User: What surface does this 73-residue minibinder cover on its target, a plasmid stabilization protein from Bacteroidota?

Target: MSFQIRFEQGSLLDFQEGMKYYDSISNELAERFHADFWDTIDKIKSNPLHYQKRYRNIRIVFTENFPFGVHYFIENEMIYVLRVLHTKRFFKT

Starting binder: MKYKVKILRVYIYDIGNNKVFIFVIFKDEKGEKHYALKLVSLEEFLSNPDIIKEIAQEGLELKEKGLPPVTTN

Computed backbone of the complex, before any changes:
Amino acid sequence: MSFQIRFEQGSLLDFQEGMKYYDSISNELAERFHADFWDTIDKIKSNPLHYQKRYRNIRIVFTENFPFGVHYFIENEMIYVLRVLHTKRFFKT
Amino acid sequence: MKYKVKILRVYIYDIGNNKVFIFVIFKDEKGEKHYALKLVSLEEFLSNPDIIKEIAQEGLELKEKGLPPVTTN
């Protein structure tokens, strides 16, 4: 069974903000952030039901090397990536 | 009207299901750095040799309209 993945606009904007921030520091950090983000996405795609729900149907997987959480939910065999939030900010409204 | 852009770096990721995630870092004619992001089909990526330049130009068009330079599939 293969889940397809969709990126909500909020997650794309969040990702762009992260890339913009790290690129302003160095090319190397931007490259590492990009890789770390997609490694996290690959973990989600390989076993999307593995991670516990946080609130309602929303799940969070943290990037290994950078301080971000990937927020997603699953519906009808689809993965919906909602946000990519800095770990110090994902509990705020 | 097409914008003149200088491509600095491109990050590409094949997300599967015939979709490709492209993030472009570029400069405009004034030398200002900009960013653009687009999800495209694998076919469009493989068949359009100008896809990177077009993503950058589209990003500037969106920014001029006060919109984020991000396009979803």

Advisor: The binder's sheet lies across the target's helices and an adjoining strand. It covers a hydrophobic patch of target F7, L12, F15, M19 and W38, bordered by polar Q16 and acidic D23 and D42. All structures and binding effects here are computed predictions, with no experimental measurements behind them. Each design modifies the best so far, the incumbent, and is compared with it.

User: What happens with R9->S and A36->G?

Advisor: Predicted affinity falls, so the start remains the incumbent. Serine loses arginine's salt bridge to target D23 and hydrogen bond to N27. Glycine gives up a glancing contact with target Q16 and may loosen its strand. Either swap could be responsible.

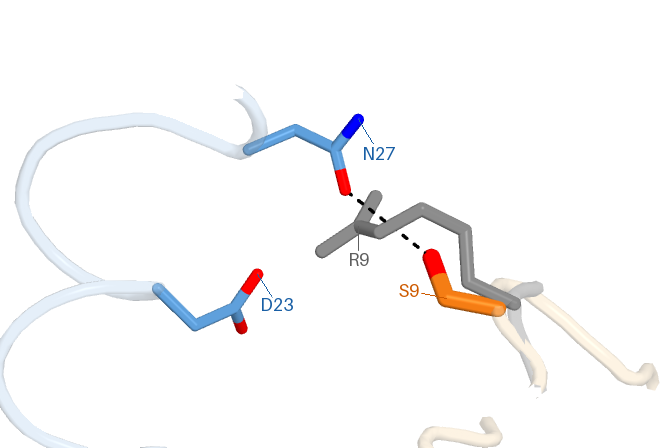
Binder R9->S beside target D23 and N27, with the old side chain gray, the new orange and target residues blue. In every panel, a dashed line is a polar contact in that particular model; a bond that most other predictions lack is treated as absent in the text.

User: And L39->I with V70->I?

Advisor: Predicted affinity rises, and both swaps carry forward. Binder I39 keeps target L12 and adds F7, while I70 keeps target L12 and L13 and adds Q16. Different branching at one position and an extra carbon at the other plausibly fill the surface better.

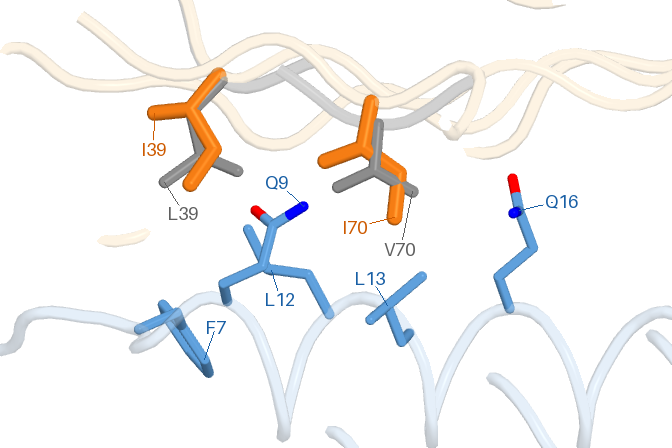
Binder L39->I and V70->I with target F7, L12, L13 and Q16.

User: How about Y13->M and F23->Y?

Advisor: The design is about level by the score, so the incumbent stays. Methionine keeps target W38 but trades a hydrogen bond to D42 for contact with H34. Binder Y23 retains the ring's contacts and adds a hydrogen bond to target Q16. Gains and losses may cancel.

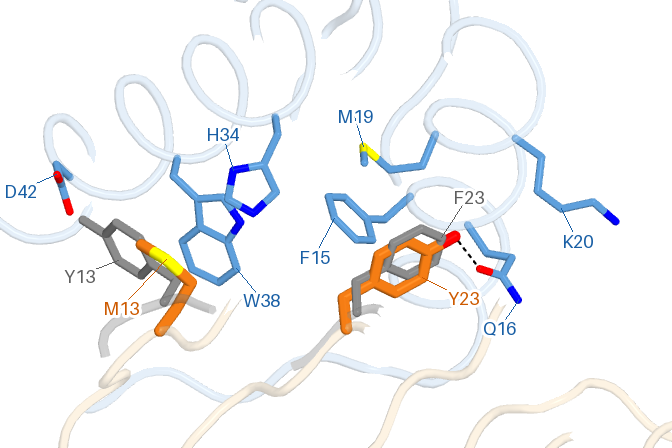
Binder Y13->M and F23->Y with target Q16, H34, W38 and D42.

User: What if F23->Y comes with I39->S?

Advisor: Predicted affinity falls sharply. Binder Y23 still meets target F15, Q16 and M19, but small, polar S39 loses target F7 and L12. Since tyrosine appears tolerated in the previous design, lost hydrophobic contact at binder position 39 is the likelier cause.

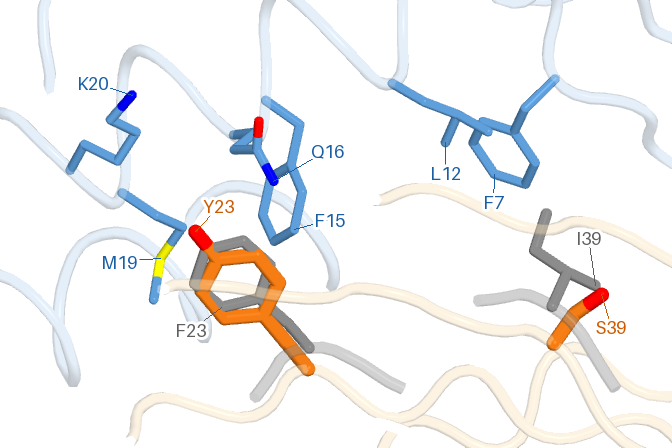
Binder F23->Y and I39->S with target F7, L12, F15, Q16 and M19.

User: What do I15->Y and F45->Y do?

Advisor: This design is superior by the score and becomes the incumbent. Binder Y15 keeps target F7, W38 and the backbone hydrogen bond to K45, and its larger side chain also reaches target I5. Binder position 45 makes no lasting target contact either way, which suggests Y15 matters more without isolating it.

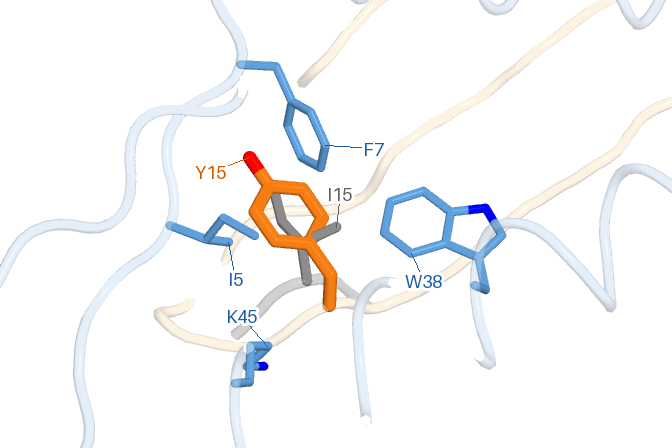
Binder I15->Y with target I5, F7, W38 and K45.

User: And Y13->F with F23->I?

Advisor: It is far inferior by the score. Without the hydroxyl, binder position 13 loses its hydrogen bond to target D42. Binder I23 holds target F15 and M19 but misses Q16, and neighboring binder residues lose contacts too. Branched isoleucine may be a poor substitute for the flat ring.

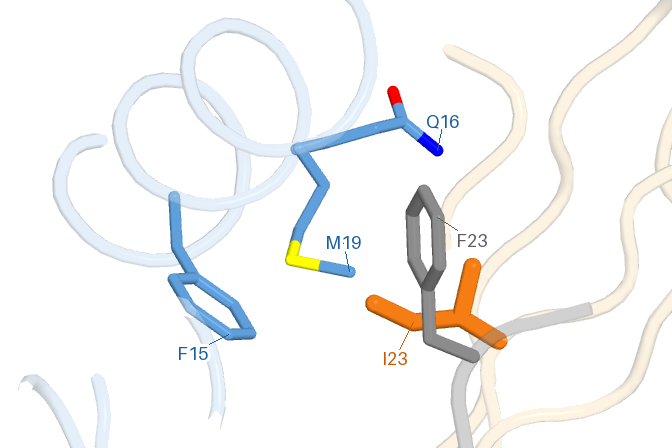
Binder F23->I with target F15, Q16 and M19.

User: How do Y13->R and P69->M fare?

Advisor: Predicted affinity rises, and both join the incumbent. Arginine still lies against target W38 and replaces the hydrogen bond to D42 with a salt bridge, apparently suiting a site with an aromatic ring beside an acid. Binder M69 forms a backbone hydrogen bond to target Q16, where proline simply rests against it. Both may contribute.

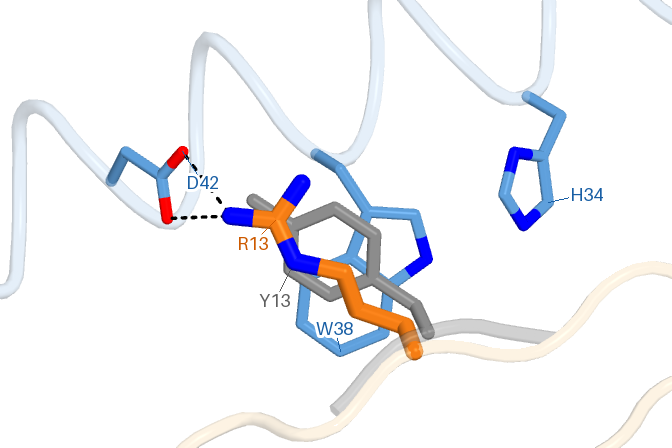
Binder Y13->R with target H34, W38 and D42.

User: What about K33->E and L37->Q?

Advisor: Predicted affinity falls steeply. Glutamate replaces the salt bridge to target D23 with a like charge close by. Glutamine hydrogen-bonds to the backbone of target L12 but gives up leucine's hydrophobic contact there. Repulsion and burial of a polar group are both plausible costs.

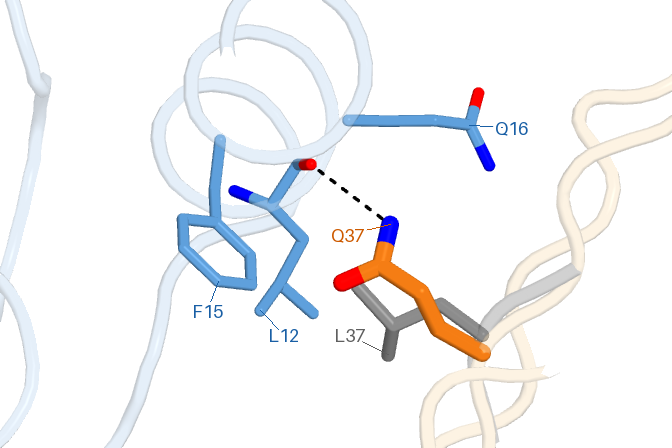
Binder L37->Q with target L12, F15 and Q16.

User: And F21->I with Y35->M?

Advisor: By the score, this is far inferior. Binder F21 spans target F7, L12, F15 and W38, whereas isoleucine reaches only W38. Methionine adds target M19 but loses tyrosine's hydrogen bond to D23. A gap in the hydrophobic center probably matters, though neither swap is isolated.

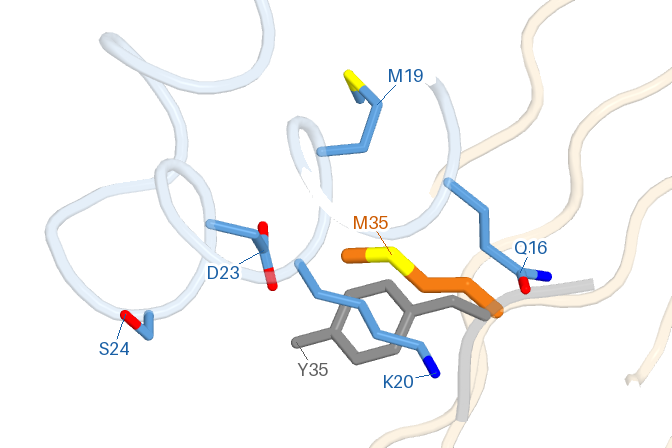
Binder Y35->M with target Q16, M19, K20 and D23.

User: What comes of Y15->I and A36->Y?

Advisor: Predicted affinity falls. Isoleucine loses target I5 and the backbone hydrogen bond to K45. Binder Y36, like alanine, only grazes target Q16, so its bulk brings no evident benefit. The cost could come from either position.

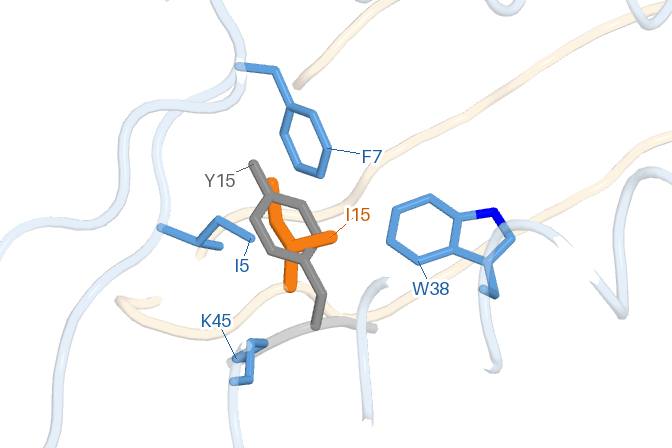
Binder Y15->I with target I5, F7, W38 and K45.

User: How about R13->A and K33->L?

Advisor: The pair is inferior by the score. Alanine still touches target W38 but cannot pair with D42, and leucine loses the salt bridge to target D23. This suggests that matching the acidic border is useful.

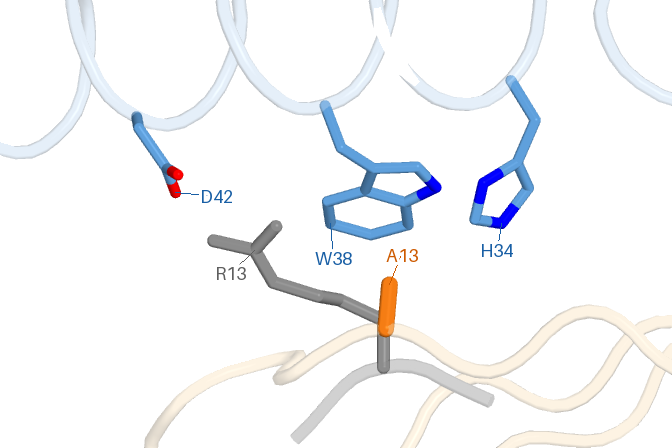
Binder R13->A with target H34, W38 and D42.

User: And I70->V with T71->I?

Advisor: Predicted affinity is essentially unchanged, and neither swap is kept. Valine loses target Q16 but retains L12 and L13, perhaps the more important partners. Binder position 71 has no stable target contact with either side chain.

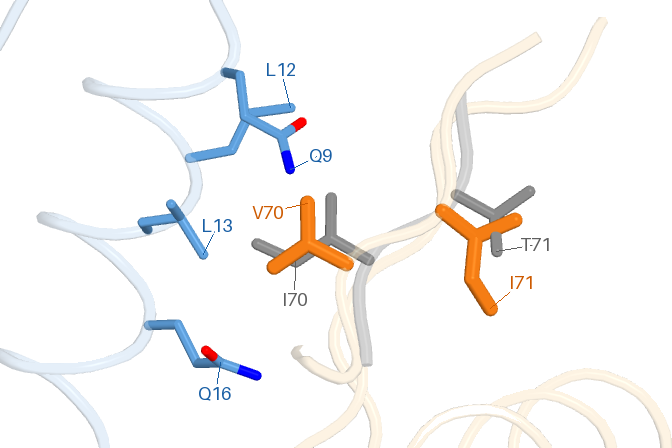
Binder I70->V and T71->I with target Q9, L12, L13 and Q16.

User: What do R9->E and F21->M give?

Advisor: A near tie by the score, leaving the incumbent in place. Flexible methionine covers target F7, F15 and W38, missing only L12. Glutamate loses arginine's links to target D23 and N27, merely brushing the latter. Those links may be dispensable, which casts more suspicion on the earlier A36->G.

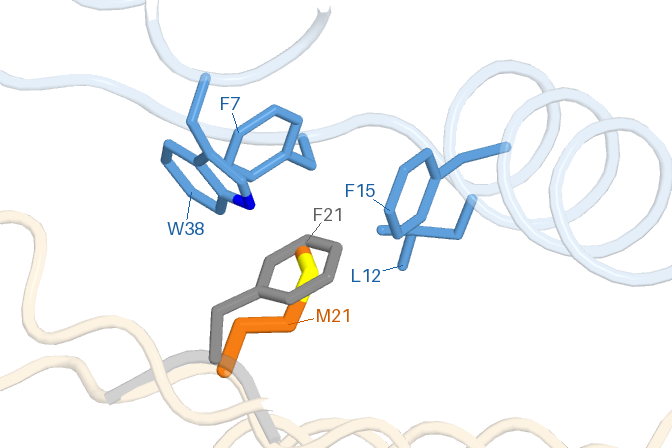
Binder F21->M with target F7, L12, F15 and W38.

User: What if F21->M accompanies Y15->I?

Advisor: Predicted affinity holds about steady, and the incumbent stands. Here methionine meets all of phenylalanine's target partners. Isoleucine again loses target I5 and K45, so those losses alone do not explain the fall when it is paired with A36->Y.

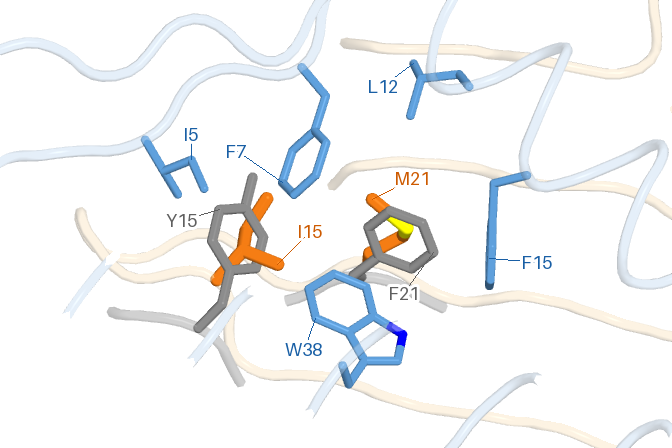
Binder F21->M and Y15->I with target I5, F7, L12, F15, W38 and K45.

User: And N17->H with F23->M?

Advisor: The design is comparable by the score, and neither swap carries forward. Histidine touches target Q4 as asparagine does. Methionine preserves the ring's contacts with target F15, Q16 and M19, suggesting that hydrophobic reach matters more here than aromaticity.

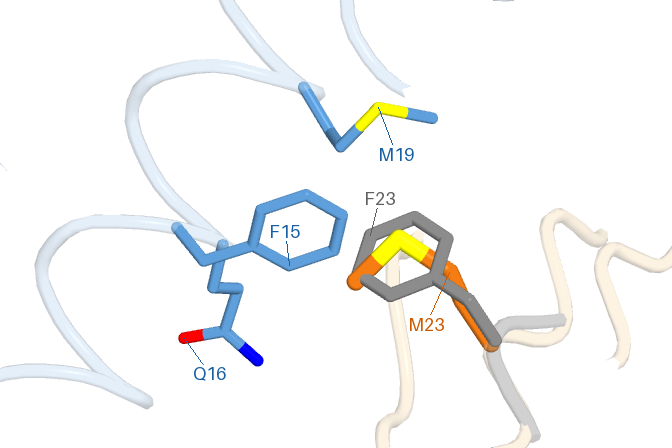
Binder F23->M with target F15, Q16 and M19.

User: How do Y35->I and I39->V compare?

Advisor: Predicted affinity falls. Binder I35 gains target M19 but loses D23, including the hydrogen bond. Valine, one carbon smaller than isoleucine, no longer holds target F7 or L12. Both side chains may be too short.

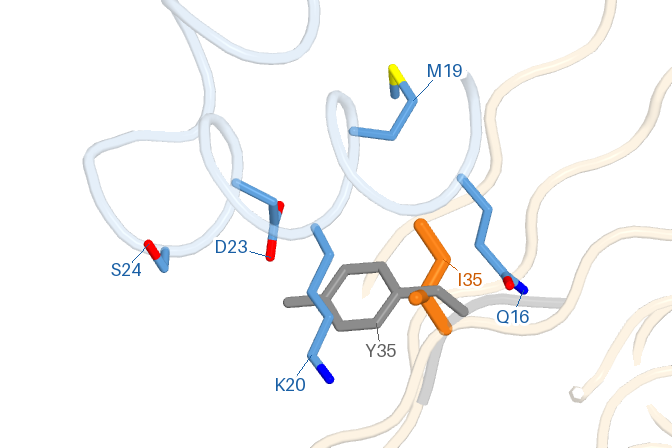
Binder Y35->I with target Q16, M19, K20 and D23.

User: What about A36->Y and I70->Q?

Advisor: This design is inferior by the score. Binder Y36 again just skims target Q16. Polar glutamine keeps target L13 but loses L12 and Q16. Reduced hydrophobic cover is a plausible cause, although A36->Y may share the blame.

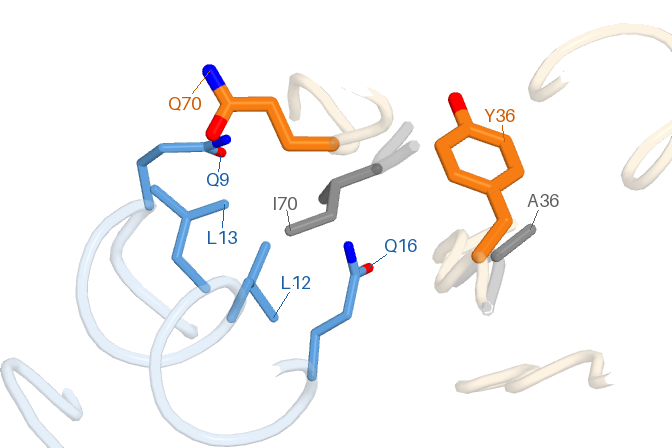
Binder I70->Q and A36->Y with target Q9, L12, L13 and Q16.

User: Which design ranks highest overall?

Advisor: The incumbent carrying Y13->R, I15->Y, L39->I, F45->Y, P69->M and V70->I. It is far superior to the start by the score, and its interface is predicted with confidence.

Final binder: MKYKVKILRVYIRDYGNNKVFIFVIFKDEKGEKHYALKIVSLEEYLSNPDIIKEIAQEGLELKEKGLPMITTN

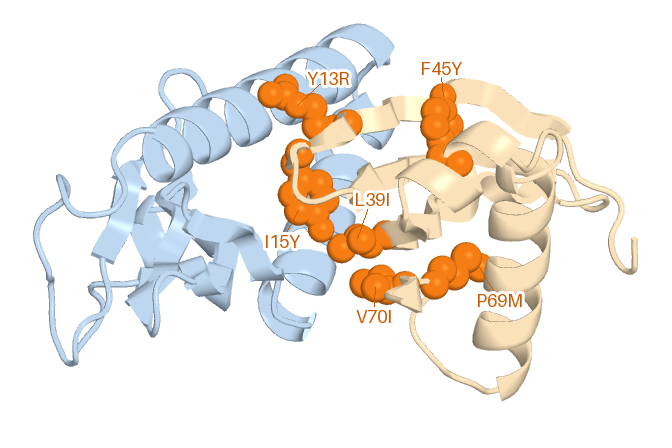
The whole final complex, with the target pale blue, the binder pale orange and side chains that differ from the start as orange spheres.

User: So what does this target want from a binder?

Advisor: The predictions favor a well-filled hydrophobic center with polar partners around it, though paired swaps leave each position's share uncertain. Binder positions 21 and 23 suit phenylalanine, or apparently methionine, over the patch around target F15. Binder L37, I39 and isoleucine or valine at 70 cover target L12. Binder Y15 extends the cover to target I5, but seems less essential.

At the border, the predictions favor binder R13 against target W38 and D42, binder K33 and Y35 against target D23, and a backbone hydrogen bond from binder M69 to target Q16. They disfavor designs with isoleucine at binder 21 or 23, short side chains at 39, polar ones at 37 or 70, glycine or tyrosine at 36, or a negative charge at 33 facing target D23.